The target was a head-tail connector protein from Pumilibacteraceae.

Target sequence: MISLQETKEFLRVDDDTEDALISSLIVTAKVLVEDVLRRPLADFDRIPEPIYQAMLIVTATLYEERQVSKDKSGVSVTDTLDMIRRMLFAYRKGAF

Starting nanobody (VHH), numbered sequentially like the target: EVQLVESGGGLVQAGGSLRLSCVASGIDLNDDILAWYRQPPGNERDWVATIVGSSGLYADSVKGRFTVSRDNAKNTLYLQMNSLEPEDTATYYCWDYANDIWGQGTLVTVSS

All structures and binding outcomes described here were computed predictions, not measurements.

## Variant 1: L57→A and D100→E

Combining L57→A in the binder's CDR2 with D100→E in CDR3 was predicted to destabilize the complex severely. In the starting design, L57 lay against target V31 and D35, and D100 against target L21. The variant could not be placed reliably, and the effects of shortening one side chain and lengthening the other could not be separated.

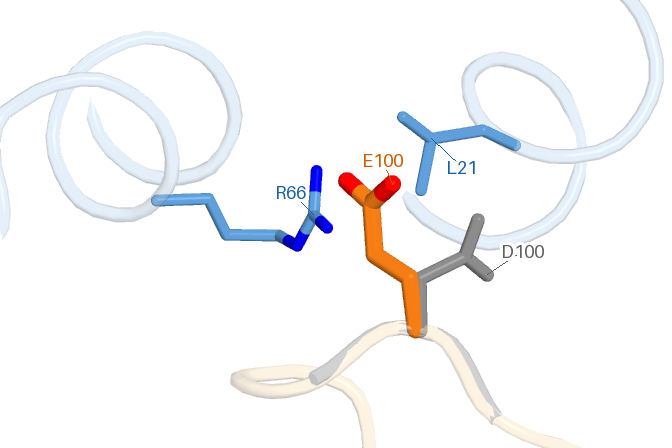
D100→E overlaid on the baseline pose near target L21 and R66, with the old side chain gray, the new one orange and target residues blue. Dashes in these pictures mark polar contacts in a single prediction; a bond that most other predictions lack is treated as absent in the text.

## Variant 2: I33→F and W95→F

I33→F in CDR1 with W95→F in CDR3 gave a much poorer predicted binder. I33 had touched target T28, while W95 covered target S24 and L25. No dependable binding mode emerged. Both positions stayed hydrophobic, which suggested that shape mattered at one or both.

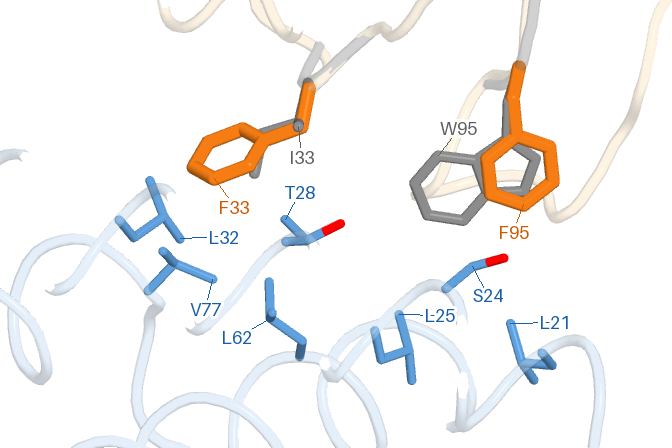
I33→F and W95→F overlaid on the baseline pose near target S24, L25, T28 and L32.

## Variant 3: D100→V

D100→V alone was predicted to destabilize the complex greatly. Valine might seem a natural partner for target L21, which the aspartate had touched, but the variant had no convincing pose. The aspartate may have offered more than packing.

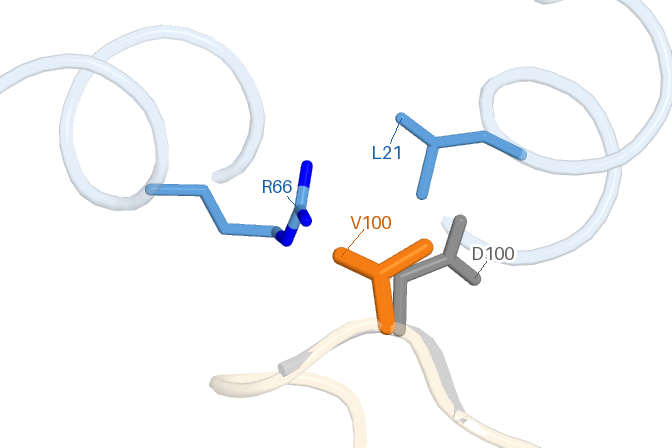
D100→V overlaid on the baseline pose beside target L21 and R66.

## Variant 4: Y97→F

The CDR3 substitution Y97→F made a far poorer predicted binder. Y97 had rested against target L25, L62 and R66, hydrogen bonding to the L62 backbone and, through its own backbone, to R66. Phenylalanine kept the ring but lacked the hydroxyl, and its binding mode was uncertain. A polar tip may have helped anchor this position.

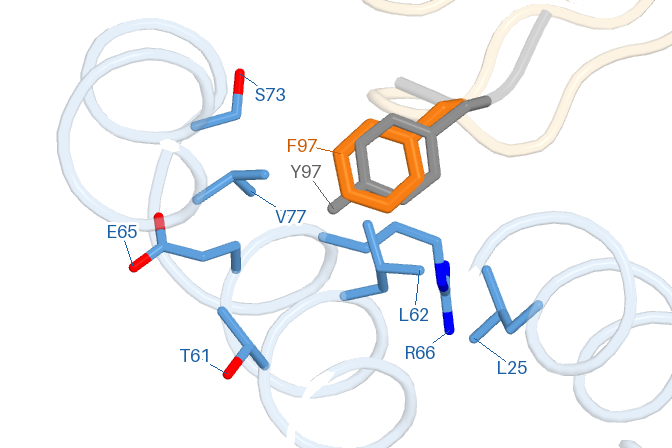
Y97→F with target L25, L62 and R66.

## Variant 5: D100→M

With D100→M, the predicted complex was strongly destabilized. Methionine offered target L21 a flexible hydrophobic partner, yet no reliable arrangement resulted. Valine and methionine both removed the charge, but glutamate, which kept it, had not yet been tested alone.

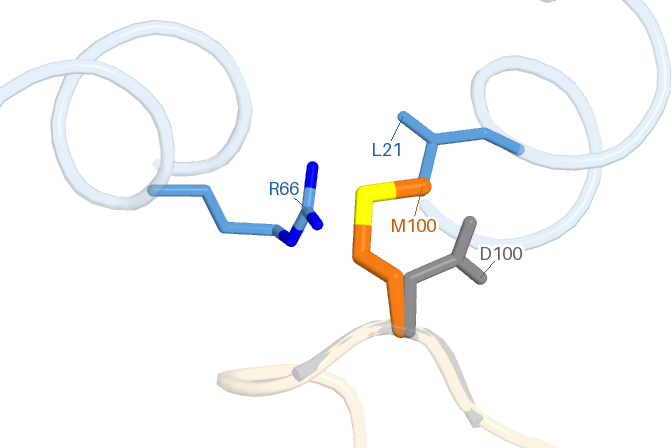
D100→M overlaid on the baseline pose near target L21 and R66.

## Variant 6: Y97→V

Y97→V yielded a much poorer predicted binder, whose position on the target was unresolved. Valine had neither tyrosine's reach toward target L25, L62 and R66 nor a group able to hydrogen bond to the L62 backbone, consistent with a need for a polar tip.

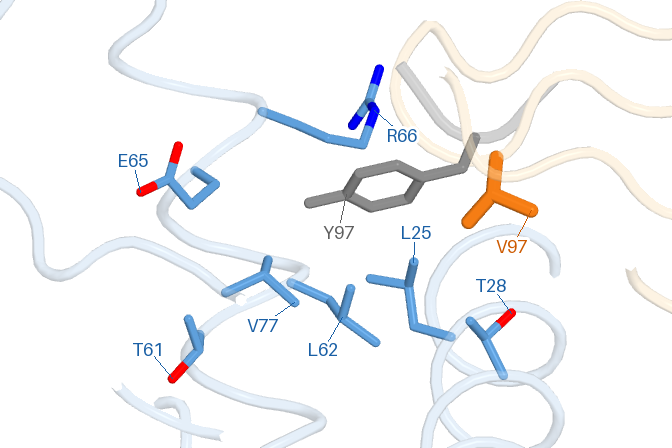
Y97→V overlaid on the baseline pose among target L25, L62 and R66.

## Variant 7: L57→Y

L57→Y was predicted to stabilize the complex. Tyrosine preserved leucine's packing against target V31 and D35 and added a hydrogen bond to D35. A ring bearing a hydroxyl plausibly suited this meeting of nonpolar and acidic surfaces. Although the backbone hydrogen bond from binder Y97 to target R66 disappeared, this variant became the baseline.

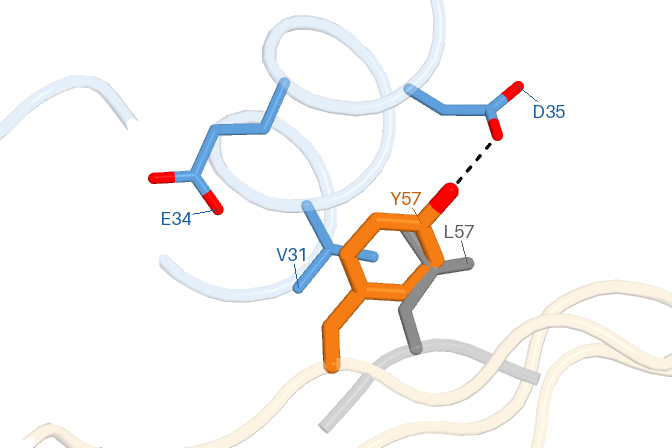
L57→Y beside target V31, E34 and D35.

## Variant 8: V52→I

V52→I in CDR2 left predicted binding essentially unchanged. Valine had contacted target L32, and the slightly larger isoleucine also reached V31. The added contact brought no clear benefit, so the baseline kept valine.

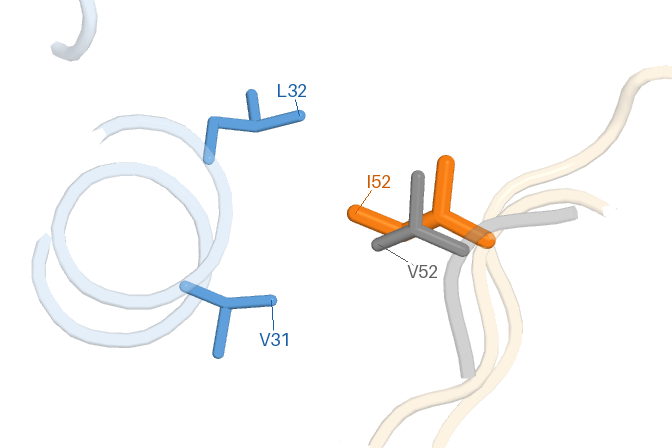
V52→I next to target V31 and L32.

## Variant 9: Y57→F and Y97→I

Together, Y57→F and Y97→I were predicted to destabilize the complex sharply, and no trustworthy pose was found. The tyrosines had hydrogen bonded to target D35 and the target L62 backbone, respectively. Neither replacement side chain could do so, though each one's share of the loss was unknown.

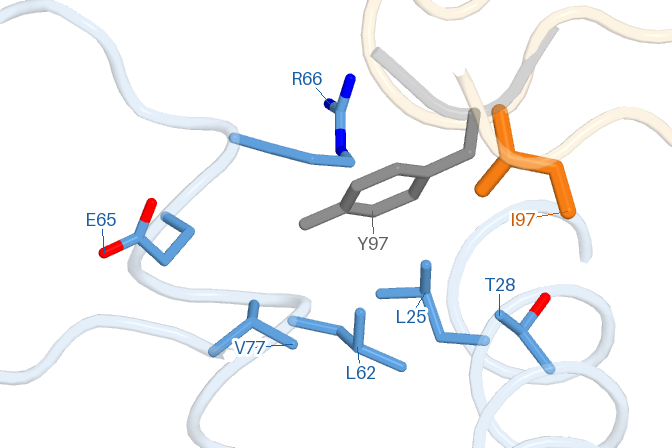
Y97→I overlaid on the baseline pose near target L25, L62 and R66.

## Variant 10: V52→L

V52→L produced a better predicted binder. Where valine had touched only target L32, leucine spanned V31, L32 and D35. Binder Y97 also regained its backbone hydrogen bond to target R66, and A98 formed one too. Since isoleucine had made little difference, leucine's branching farther from the backbone probably fitted this helix better. The substitution joined Y57 in the baseline.

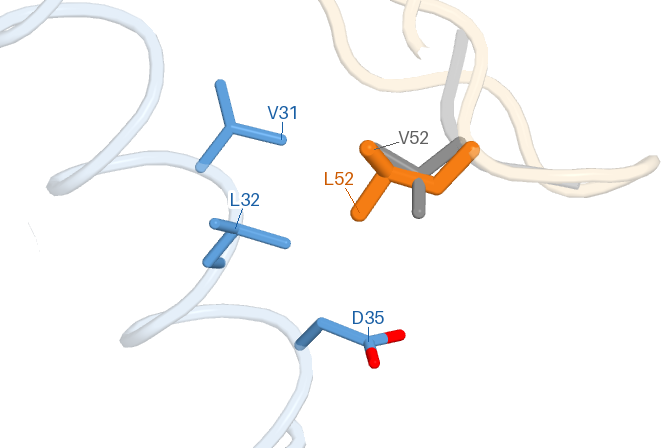
V52→L against target V31, L32 and D35.

## Variant 11: I33→M and T50→V

Pairing I33→M with T50→V in CDR2 was predicted to be heavily destabilizing. I33 had met target T28, and T50 target V31. The substitutions replaced a branched side chain with a flexible one and a hydroxyl with a methyl, but without a credible pose the contacts could not explain the result.

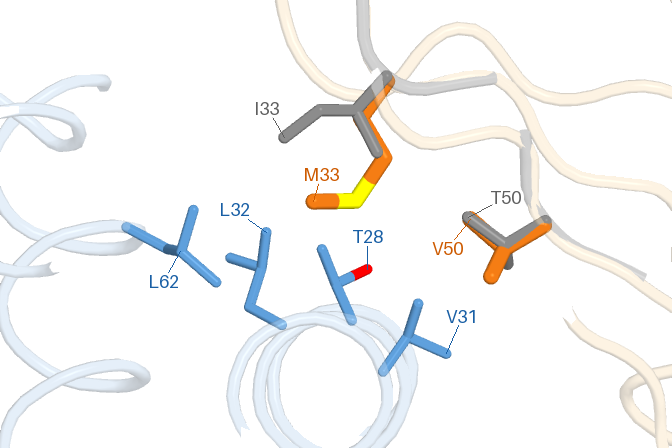
I33→M and T50→V overlaid on the baseline pose near target T28, V31 and L32.

## Variant 12: L52→D

L52→D gave a poorer predicted binder. Leucine's packing across target V31, L32 and D35 dwindled to a faint contact with L32. A carboxylate was probably ill suited to two hydrophobic neighbors and another acid.

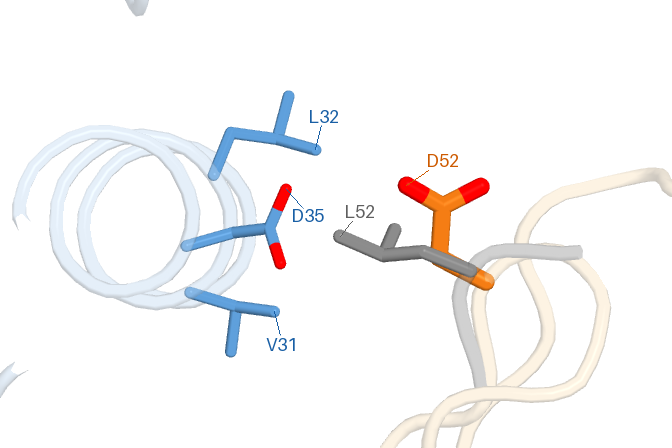
L52→D facing target V31, L32 and D35.

## Variant 13: D100→E

On its own, D100→E was predicted to destabilize the complex markedly. In this baseline, D100 touched target L21 and R66 and formed a salt bridge with R66. Glutamate retained the charge but yielded no reliable pose. Taken with valine and methionine, this suggested that aspartate's particular combination of short length and polarity mattered.

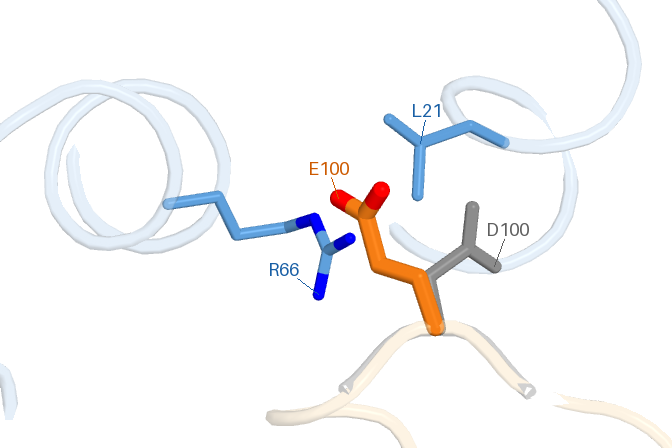
D100→E overlaid on the baseline pose by target L21 and R66.

## Variant 14: Y57→N

The Y57→N variant was a poorer predicted binder. Asparagine still touched target V31 but lost both the packing and the hydrogen bond with D35, probably because it was too short. Binder L52 also lost contact with V31, and A98 lost its backbone hydrogen bond to target R66.

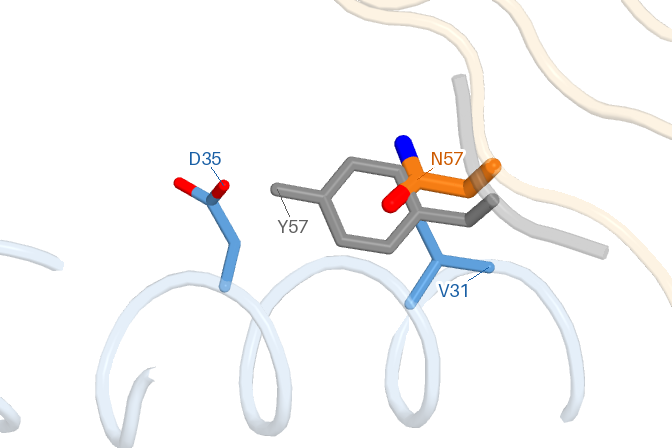
Y57→N near target V31 and D35.

## Variant 15: Y97→A

Y97→A was predicted to be deeply destabilizing and left the binding mode undetermined. A methyl group could hardly replace tyrosine's packing on target L25, L62 and R66, or its hydrogen bond to the L62 backbone. Nonpolar replacements had now fared badly whether large or small.

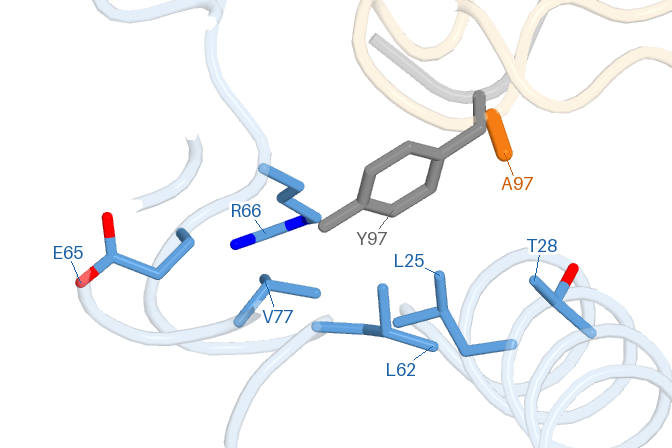
Y97→A with target L25, L62 and R66.

## Variant 16: W95→Q and Y97→F

W95→Q combined with Y97→F made a far poorer predicted binder that could not be positioned with confidence. The pair removed the indole covering target S24 and L25 and the hydroxyl directed at the target L62 backbone. Y97→F alone had been very damaging in the starting design, so little could be inferred about glutamine.

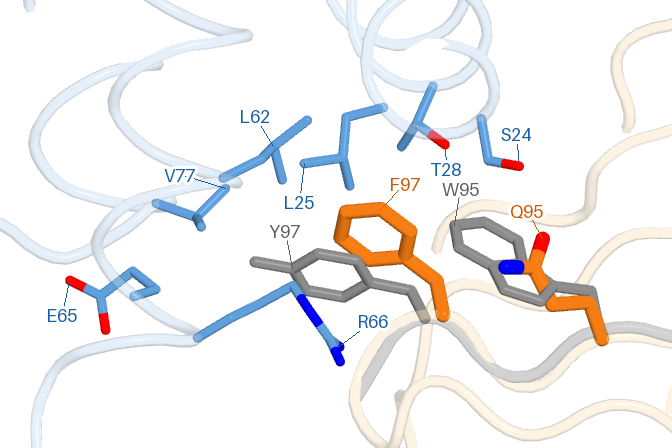
W95→Q and Y97→F overlaid on the baseline pose near target S24, L25, L62 and R66.

## Variant 17: S55→R and Y97→E

S55→R in CDR2 together with Y97→E was predicted to stabilize the complex. S55 had made no consistent target contact, whereas arginine formed a salt bridge with target D35, despite lying near the like-charged target R38. E97 gave up tyrosine's packing and its bond to L62, but kept the backbone hydrogen bond to target R66 and added a salt bridge with it. Binder A98 lost its bond to R66.

The new charge pairs plausibly outweighed these losses, though neither substitution was tested alone. Position 97 evidently did not need a ring in this setting. Both substitutions entered the baseline.

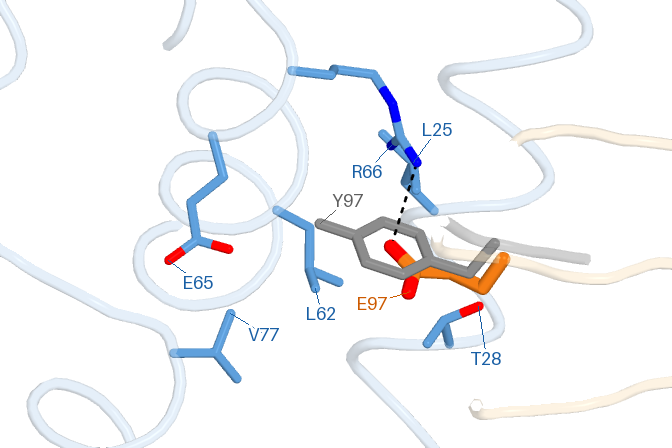
Y97→E among target L25, L62 and R66.

## Variant 18: W95→I

W95→I resulted in a much poorer predicted binder with no well-defined pose. Tryptophan had lain across target S24 and L25, and the smaller isoleucine probably could not reproduce that broad, flat surface. This fitted the earlier phenylalanine and glutamine variants, although those had carried other substitutions.

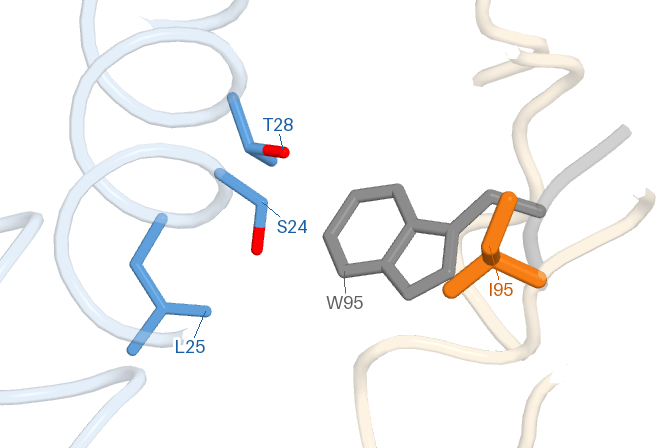
W95→I overlaid on the baseline pose near target S24, L25 and T28.

## What the predictions favored

The best design was variant 17, carrying V52→L, S55→R, L57→Y and Y97→E. It was a far better predicted binder than the starting nanobody, with a moderately confident modelled interface.

Best design: EVQLVESGGGLVQAGGSLRLSCVASGIDLNDDILAWYRQPPGNERDWVATILGSRGYYADSVKGRFTVSRDNAKNTLYLQMNSLEPEDTATYYCWDEANDIWGQGTLVTVSS

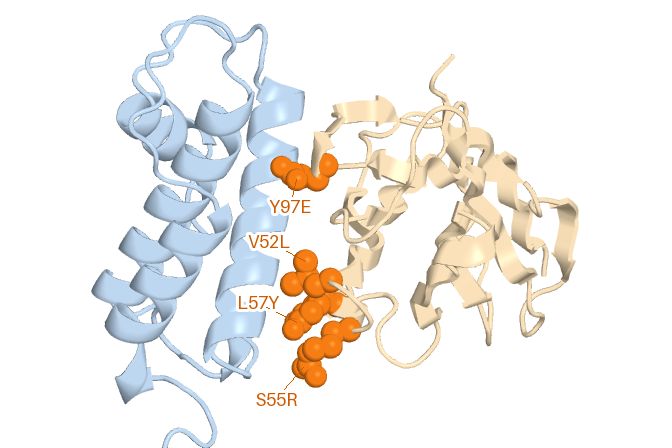
The whole final complex, with the target pale blue, the binder pale orange and side chains differing from the start shown as orange spheres.

The predictions favored mostly hydrophobic packing along the target helix from S24 to D35. Binder W95 covered S24 and L25, I33 met T28 and L32, framework W47 lay against V27 and V31, and T50 touched V31. A large aromatic appeared necessary at 95. Positions 33 and 50 were changed only in pairs, and 47 never, so their individual preferences remained open.

Around target V31, L32 and D35, the predictions preferred leucine at 52 and, at 57, a tyrosine able both to pack and to hydrogen bond. They also favored the pair of R55 opposite target D35 and E97 opposite target R66.

Choices to avoid were an acid at 52, a short side chain at 57, a smaller one at 95 and a purely nonpolar one at 97. Aspartate was also best retained at 100: it was not among the final design's main contacts, but every replacement tried was predicted to destabilize the complex severely.